A binder at this site faces a patchwork of chemistry. The target, a DsrE/DsrF-like protein from Pseudomonadota, presents aromatic rings among acidic and basic side chains, spread over helices and loops. A partner has to cover greasy surface without stranding the charges beside it. Everything said here about binding is inferred from computed structures, and nothing has been measured.

The target sequence is: MRSFLRNAVVLPVLVSAAMTVSNAWSAEPTLGPVVPNFGPVMAPPAGSFNLDPNVHYKVSMDMYTTPDFPGDQNRHLTSAARFLNMHARNGIPAENIEFALIVHGKAAKDLLTDEAYEERYNEPNPNTALLEELHAANVPIYLCSQTAAFRGMAPEEFSPTVTMSLSAMTAHVRLQQEGYTLVPF

The starting design, a 91-residue minibinder, is: SPYTKGYRISEKHVKKWKANAELWENDPEGVELFSIKEELYQKQKAIVKEAEKNGGIFTEDQEEEMKLLFRLFFSTVIKLENVVYDDKGFS

This is the structural model for those sequences.
Amino acid sequence: MRSFLRNAVVLPVLVSAAMTVSNAWSAEPTLGPVVPNFGPVMAPPAGSFNLDPNVHYKVSMDMYTTPDFPGDQNRHLTSAARFLNMHARNGIPAENIEFALIVHGKAAKDLLTDEAYEERYNEPNPNTALLEELHAANVPIYLCSQTAAFRGMAPEEFSPTVTMSLSAMTAHVRLQQEGYTLVPF
Amino acid sequence: SPYTKGYRISEKHVKKWKANAELWENDPEGVELFSIKEELYQKQKAIVKEAEKNGGIFTEDQEEEMKLLFRLFFSTVIKLENVVYDDKGFS
């Protein structure tokens, strides 16, 4: 019968309860700041590996899976947002992070415009707002042109946040040659 | 629509896969997924027809079933697309 709403009697207890509740395992996730409305992150425990703010992160992520249901967001897009937000919240300037997504296979549909997605799956693309925020955060999103062609998806059916690549392999090779580290998630 | 918003399966999605049978008819998994997709559509269609007897208003149980059938139908469509567009070499 804990805090009846910080109501009258227990204001000093609220400070104590907040400290107890807000310890690492009870903190609420936060969104932003780099991707303002997505990418929920938790505060790390005290003594976690300390980040050097002068480290430059060049990250690529291979996005090839899709959710089972058309109304669900793609977790790789969310993971990109989480990476940017968690580093910014822990002392790494956003300008020190270059994050690229390389998209192929089943995941191609998650890059469609709302119109093209609704034509196929009877609802707008659940990823549209996240794609726009990733683009505004300077995350390039490369789509394998071979995947699009073999799946019968015309280039104009994709979000304007997407850049077509000759292939996913081509994009990966070029980014590796430019010093990007592939994250295996 | 007088029905639950966004959960009714459009006939165009059914017709699209029927008209393009060459995409799935020679793959046993494709045939099975198409059959499941058709069964789900027919179940939803039956609920719509029954709701028409009640002025086009779904009961609470019918709304829940319509939502489930919609999700399963398009999940099956995604699975069918992934069978049909085997792009293992285009990763």

The binder's first helix initially lies against target residues Glu119, Arg120 and Asn122. Its third helix runs past the target's Phe69, Pro70, Tyr121 and Arg151, and its tail loop reaches the target's Phe150. Each round makes substitutions in the current lead, the best binder so far.

Round 1 makes E32R in the second helix, where Glu32 has no lasting contact with the target. Scoring of the predicted complex places it about level with the starting design, which remains the current lead. Arg32 finds no partner either, so the charge reversal is probably too remote to matter.

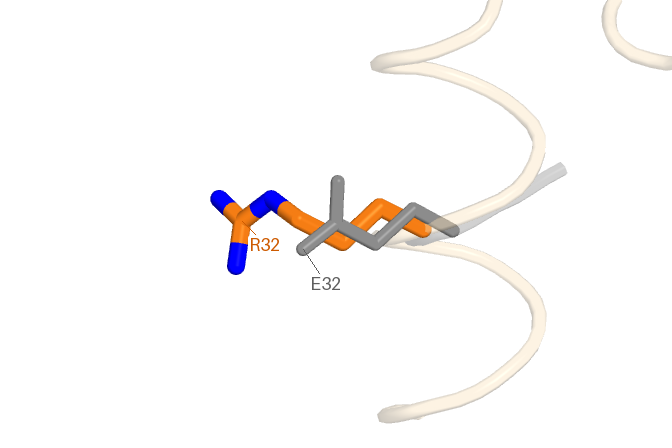
E32R has no target residue near enough to draw; in the close-ups, old side chains are gray, new ones orange and target residues blue. These views use one predicted model apiece and draw its polar contacts as dashes; only those that persist from model to model count as bonds in the text.

Round 2 combines I9R, H13Y and F90Q. Ile9 has no regular partner, His13 rests on the target's Arg120, and Phe90 lies against its Gln146 and Phe150. Probably, the trio leaves the binder holding the target more tightly, and it becomes the current lead. Arg9 now reaches the target's Glu118 and hydrogen-bonds to its Asn122, Tyr13 keeps the Arg120 contact, and Gln90 only grazes the surface. A long, positive side chain plausibly suits this acidic stretch, although no substitution can be credited individually.

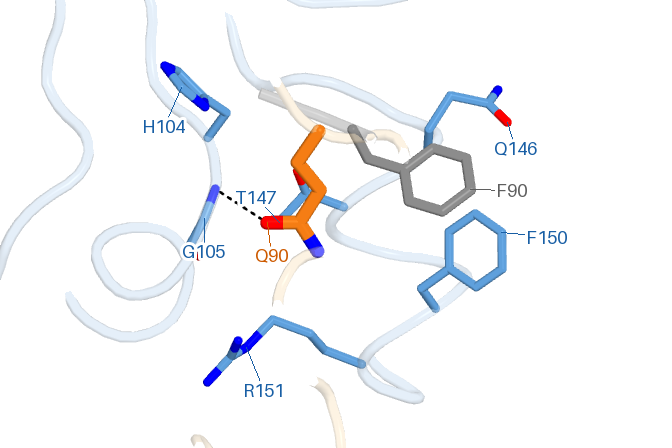
F90Q is shown with target residues His104, Gln146, Thr147 and Phe150.

Round 3 tries K12E, S75E and Y85M. Lys12 forms a salt bridge with the target's Glu119, while Ser75 touches its Phe69 and Tyr85 its Phe150 and Arg151. Think of this set as a large downgrade to predicted binding. No reliable bound arrangement emerges. Charge repulsion is a reasonable suspect, since the new glutamates would sit near the target's Glu119 and Asp68.

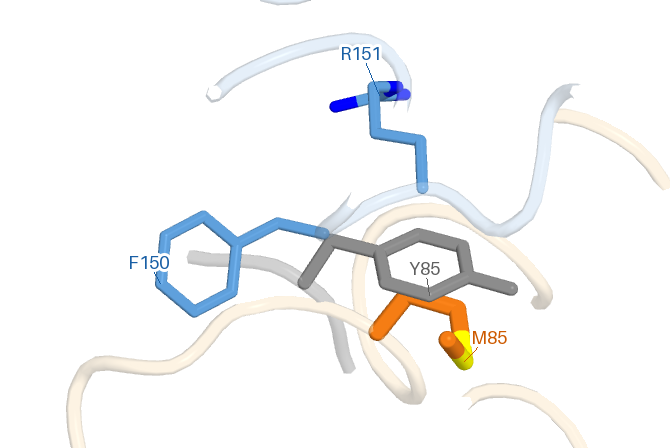
Y85M is laid onto the earlier design's pose beside target residues Phe150 and Arg151.

Round 4 brings F70Q, R71N and D87R. Phe70 and Arg71 only brush the target, whereas Asp87 touches its Gly105 and pairs with its Arg151. When these are applied, contact with the target is expected to weaken sharply. The variant cannot be placed with confidence. Arg87 would turn an attractive charge pair into a repulsive one, though the other two substitutions may contribute.

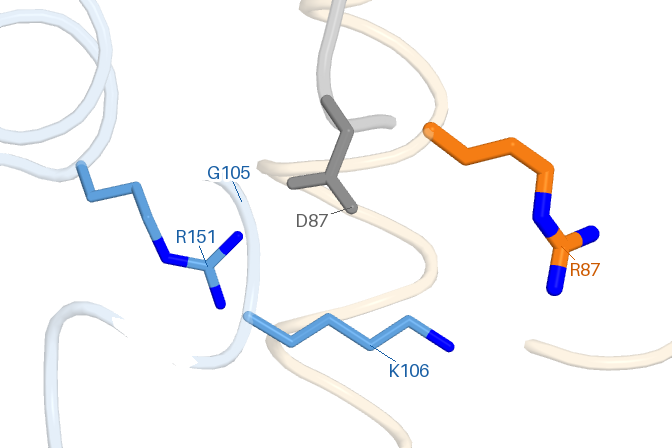
D87R is laid onto the earlier design's pose near target residues Gly105, Lys106 and Arg151.

Round 5 makes K12N, R71E and S75V, altering the bridge to the target's Glu119 and two residues beside its Phe69. Scoring of the modelled variant puts it far below the current lead. Val75 still meets Phe69, but Asn12 and Glu71 hold nothing, and the binder's Asp87 leaves the target's Gly105. Losing two positive charges near acidic target residues may account for the drop.

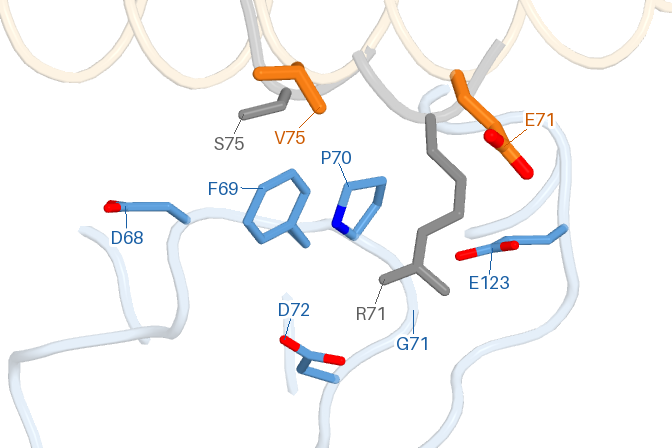
S75V and R71E are shown with target residues Asp68, Phe69, Pro70 and Glu123.

Round 6 introduces R9N, S75N and Q90N. Arg9 engages the target's Glu118 and Asn122, Ser75 sits on its Phe69, and Gln90 skims its His104, Thr147 and Phe150. These substitutions probably leave the binder attached far less tightly. There is no trustworthy complex to inspect, but asparagine at position 9 would lack both the reach and the charge of arginine.

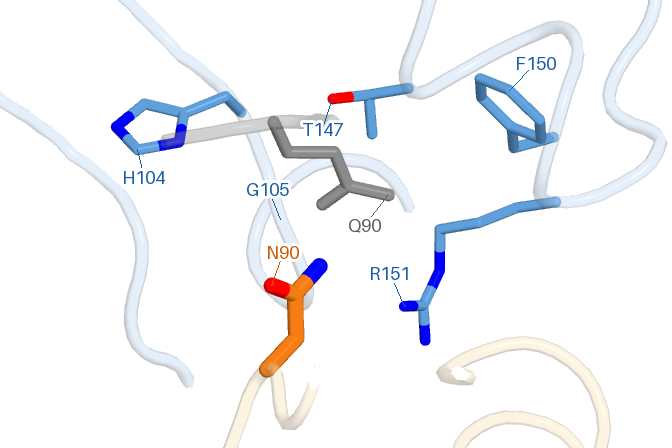
Q90N is laid onto the earlier design's pose near target residues His104, Thr147 and Phe150.

Round 7 changes only A46P, in the second helix, where Ala46 makes no sustained target contact. Think of it as a large upgrade to predicted binding, and the new current lead. Pro46 also stays clear of the target. Elsewhere, Arg9 gains a salt bridge to the target's Glu119, while Tyr85 and Asp87 lose their contacts with its Phe150 and Gly105. Proline restricts the backbone and may shift how the helices sit, but the contacts do not explain so large a gain.

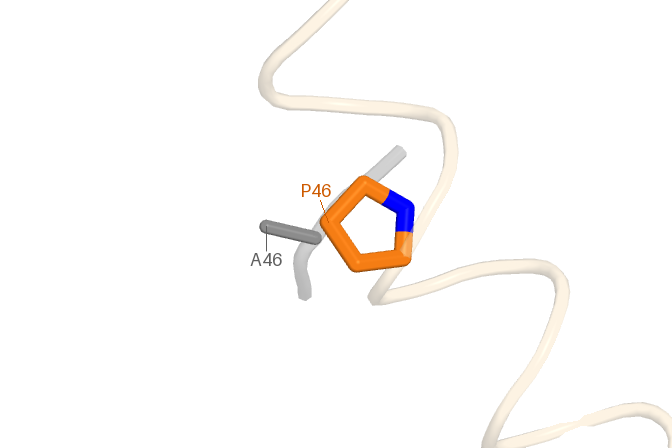
A46P is shown with no target residue close enough to draw.

Round 8 tests Y13H alone. In the current lead, Tyr13 lies against the target's Arg120 and hydrogen-bonds to its backbone. With this substitution, modelled contact should weaken greatly. The prediction settles on no dependable placement. In this sequence background, the shorter histidine may be unable to supply the same packing and hydrogen bond.

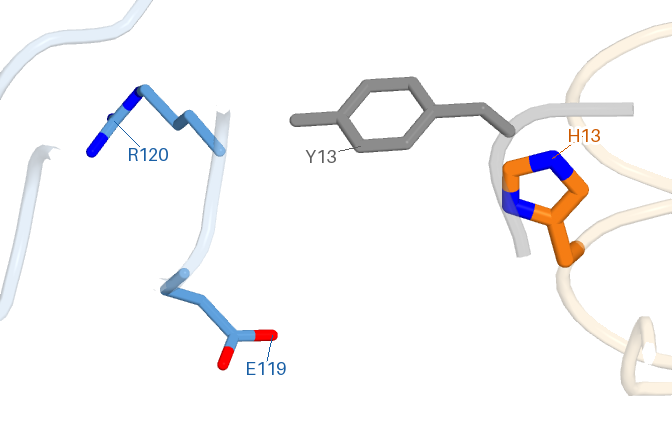
Y13H is laid onto the earlier design's pose beside target residues Glu119 and Arg120.

Round 9 combines R9S, F70S and I78N. Arg9 bonds to the target's Glu119 and Asn122, Phe70 grazes Asn122, and Ile78 nestles among the target's Pro70, Lys109 and Tyr121. Computed scoring ranks the combination well beneath the current lead. All three replacements make only glancing contact. New salt bridges, from the binder's Lys5 and Arg71 to the target's Glu118 and Glu123, apparently cannot make up for the lost Arg9 bonds and hydrophobic packing.

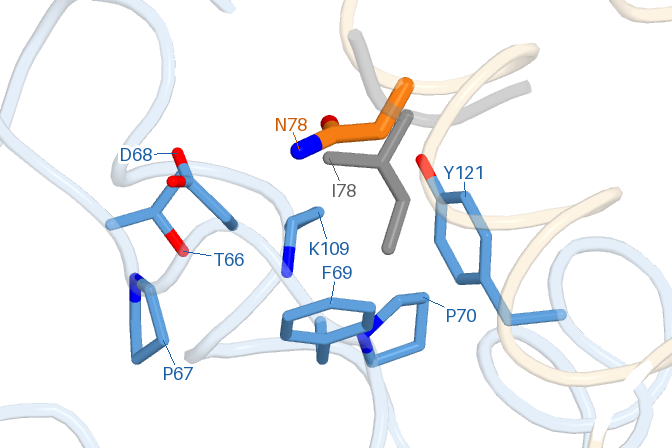
I78N is shown with target residues Asp68, Pro70, Lys109 and Tyr121.

Round 10 makes Y13L, R71L and K88Q. Tyr13 holds the target's Arg120, Arg71 leans on its Phe69, and Lys88 has no regular partner. The likely result is a much looser grip on the target. No convincing complex is predicted. Leucine can offer neither the side-chain hydrogen bond at position 13 nor the positive charge at 71, and either loss could matter.

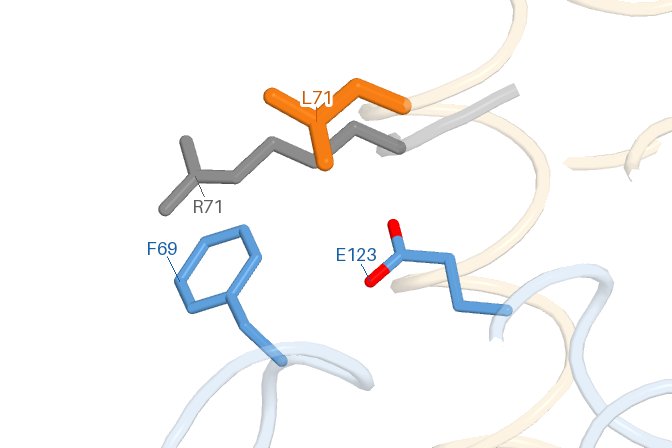
R71L is laid onto the earlier design's pose near target residues Phe69 and Glu123.

Round 11 tries S75F, K79Y and S91P. Ser75 touches the target's Phe69 and hydrogen-bonds to the backbone of its Asp68, which Lys79 also contacts. Ser91 bonds to the target's His104 and, backbone to backbone, its Met169. Count this as a major downgrade to expected binding. The binder's position becomes uncertain. Two new rings may crowd the Asp68 loop, and proline lacks both serine's hydroxyl and its backbone NH.

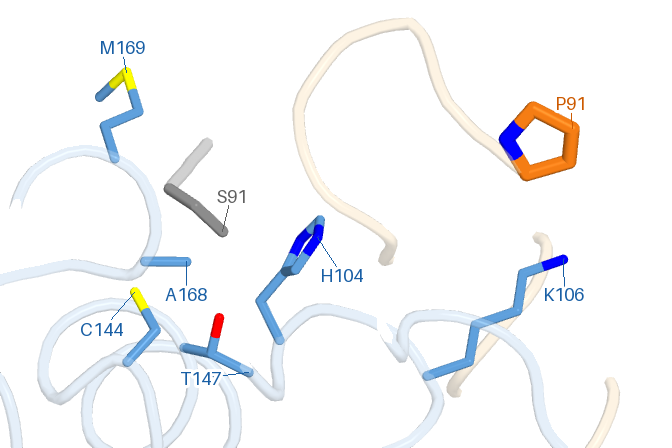
S91P is laid onto the earlier design's pose among target residues His104, Cys144, Ala168 and Met169.

Round 12 brings F70Y, R71K and L72G. Phe70 grazes the target's Asn122, while Arg71 rests on its Phe69 and Leu72 just reaches that ring. Once these are applied, predicted contact should fall off steeply. Tyr70 remains marginal, Lys71 only brushes the target's Phe69 and Pro70, and Gly72 loses touch. Lysine keeps the charge but lacks arginine's flat face for packing, and glycine may also destabilize the helix.

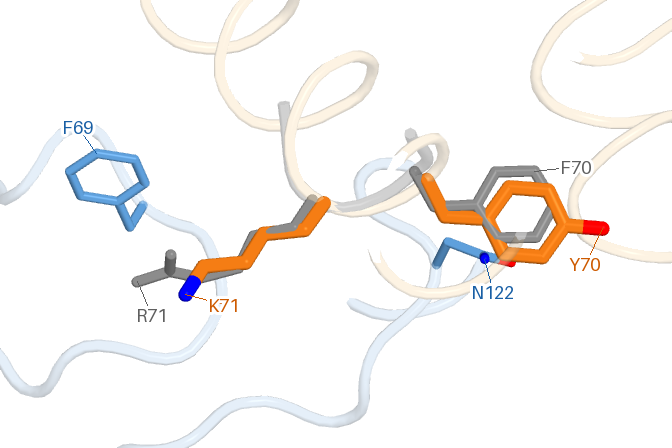
R71K and F70Y are shown with target residues Phe69 and Asn122.

Round 13 makes R9Y, Y13F and S91Q. The outgoing residues bond to the target's Glu119 and Asn122, its Arg120 backbone, and its His104 and Met169, respectively. Scoring of the prediction sets this variant far behind the current lead. Phe13 still covers Arg120 but has no hydroxyl to bond with, while Tyr9 and Gln91 make only faint contact. The binder's Lys16 also approaches the like-charged Arg120. Losing polar anchors at both ends plausibly explains the result.

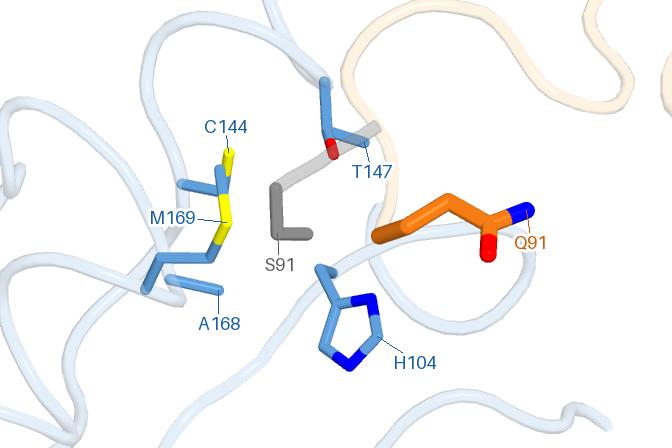
S91Q is shown with target residues His104, Thr147 and Met169.

Round 14 combines R9E, F74W and D87E. Arg9 pairs with the target's Glu119, Phe74 lies on its Tyr121 and Asn122, and Asp87 pairs with its Arg151. Probably, the combination leaves the binder bound much more weakly. Trp74 adds contact with the target's Pro70, but the salt bridges from positions 9 and 87 disappear, as does the one from Lys12. A negative residue facing the target's glutamates may outweigh any benefit from the larger ring.

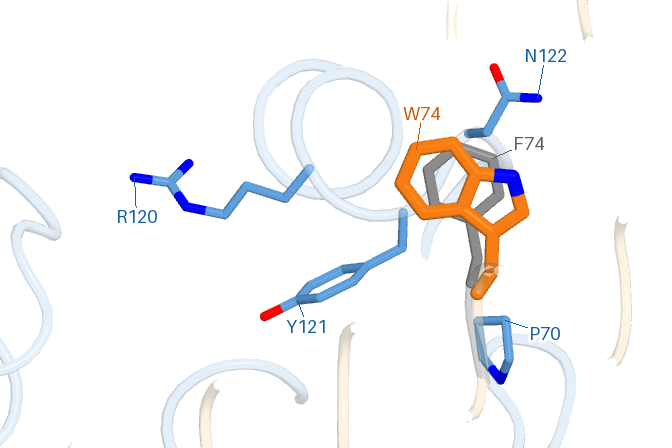
F74W is shown with target residues Pro70, Arg120, Tyr121 and Asn122.

Round 15 introduces L72I, E81R and K88I. Leu72 skims the target's Phe69, Glu81 lies against and hydrogen-bonds to its Tyr121, and Lys88 has no steady partner. Regard these as a severe downgrade to modelled binding. No credible arrangement is found. Arg81 could not accept a hydrogen bond from tyrosine as glutamate can, and it would bring positive charge near the target's Arg120.

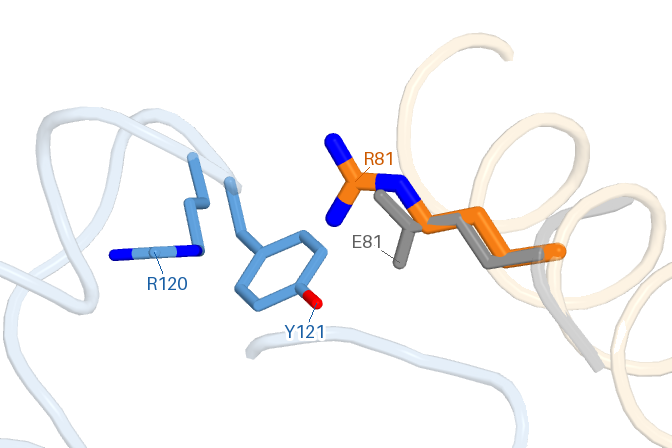
E81R is laid onto the earlier design's pose beside target residues Arg120 and Tyr121.

Round 16 tries R71Y, I78W and N82D. Arg71 touches the target's Phe69, Ile78 fits between its Pro70, Lys109 and Tyr121, and Asn82 contacts its Lys106 and hydrogen-bonds to its Arg151. With these in place, contact is predicted to weaken markedly. The complex is too uncertain to read. Aspartate looks compatible with those basic neighbors, but tryptophan may be too bulky for the space isoleucine fills.

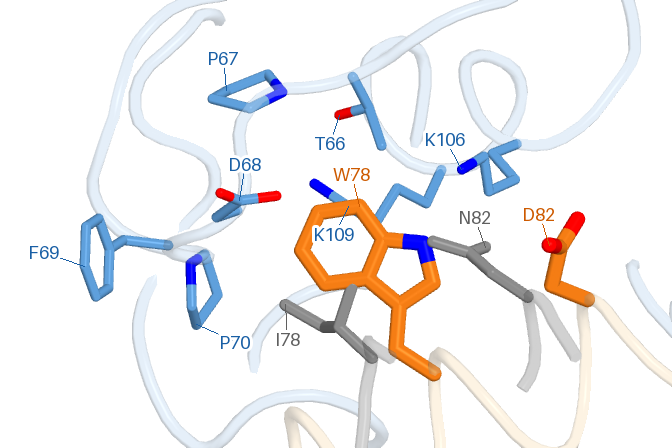
I78W and N82D are shown with target residues Phe69, Pro70, Lys106 and Lys109.

Round 17 makes S10A, Y13H and Q90F. Ser10 has no lasting target contact, Tyr13 packs against and bonds to the target's Arg120, and Gln90 now rests on its Phe150. Computed scoring places the set above the current lead, which it replaces. His13 keeps the hydrogen bond to the Arg120 backbone, Phe90 meets Phe150 ring to ring, and Ala10 touches nothing. Because Y13H alone fares so poorly in round 8, its effect evidently depends on context. Aromatic packing by Phe90, helix stabilization by Ala10, or both may compensate.

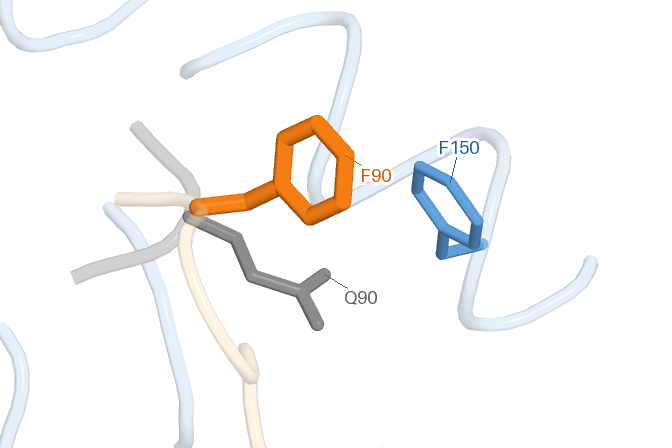
Q90F is shown with target residue Phe150.

That design is the best overall, with a confidently modelled interface and predicted binding far better than at the start. Positions 13 and 90 have returned to their original residues, leaving I9R, S10A and A46P as the net substitutions.

Its sequence is: SPYTKGYRRAEKHVKKWKANAELWENDPEGVELFSIKEELYQKQKPIVKEAEKNGGIFTEDQEEEMKLLFRLFFSTVIKLENVVYDDKGFS

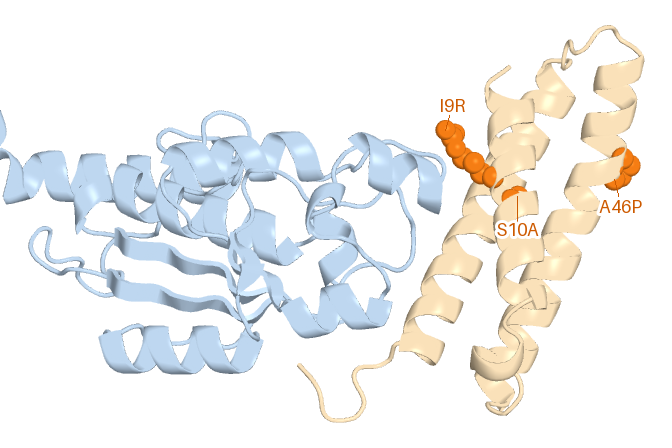
The final complex shows the target in pale blue and the binder in pale orange, with side chains that differ from the start as orange spheres.

For this target, the predictions favor long, positive side chains on the first helix, with Arg9 reaching the target's Glu118, Glu119 and Asn122, and Lys12 sharing Glu119. Position 13 suits a ring that can hydrogen-bond to the target's Arg120 backbone, whether tyrosine or, in the right background, histidine.

On the third helix, they favor Phe74 and Ile78 as a hydrophobic center around the target's Tyr121, with Glu81 bonding to that tyrosine. Arg71 and a small Ser75 suit the target's Asp68 and Phe69 loop. Asn82, Tyr85, Asp87 and Phe90 complete the interface around the target's Thr147, Phe150 and Arg151. Away from the surface, Pro46 is favored for reasons the contacts leave open.

The predictions argue against acidic residues at 9 or 12, arginine at 81 or 87, bulky rings at 75 or 78, a polar residue at 78 and glycine within the third helix. These warnings come from substitutions made in groups, so each is an inference about an individual position.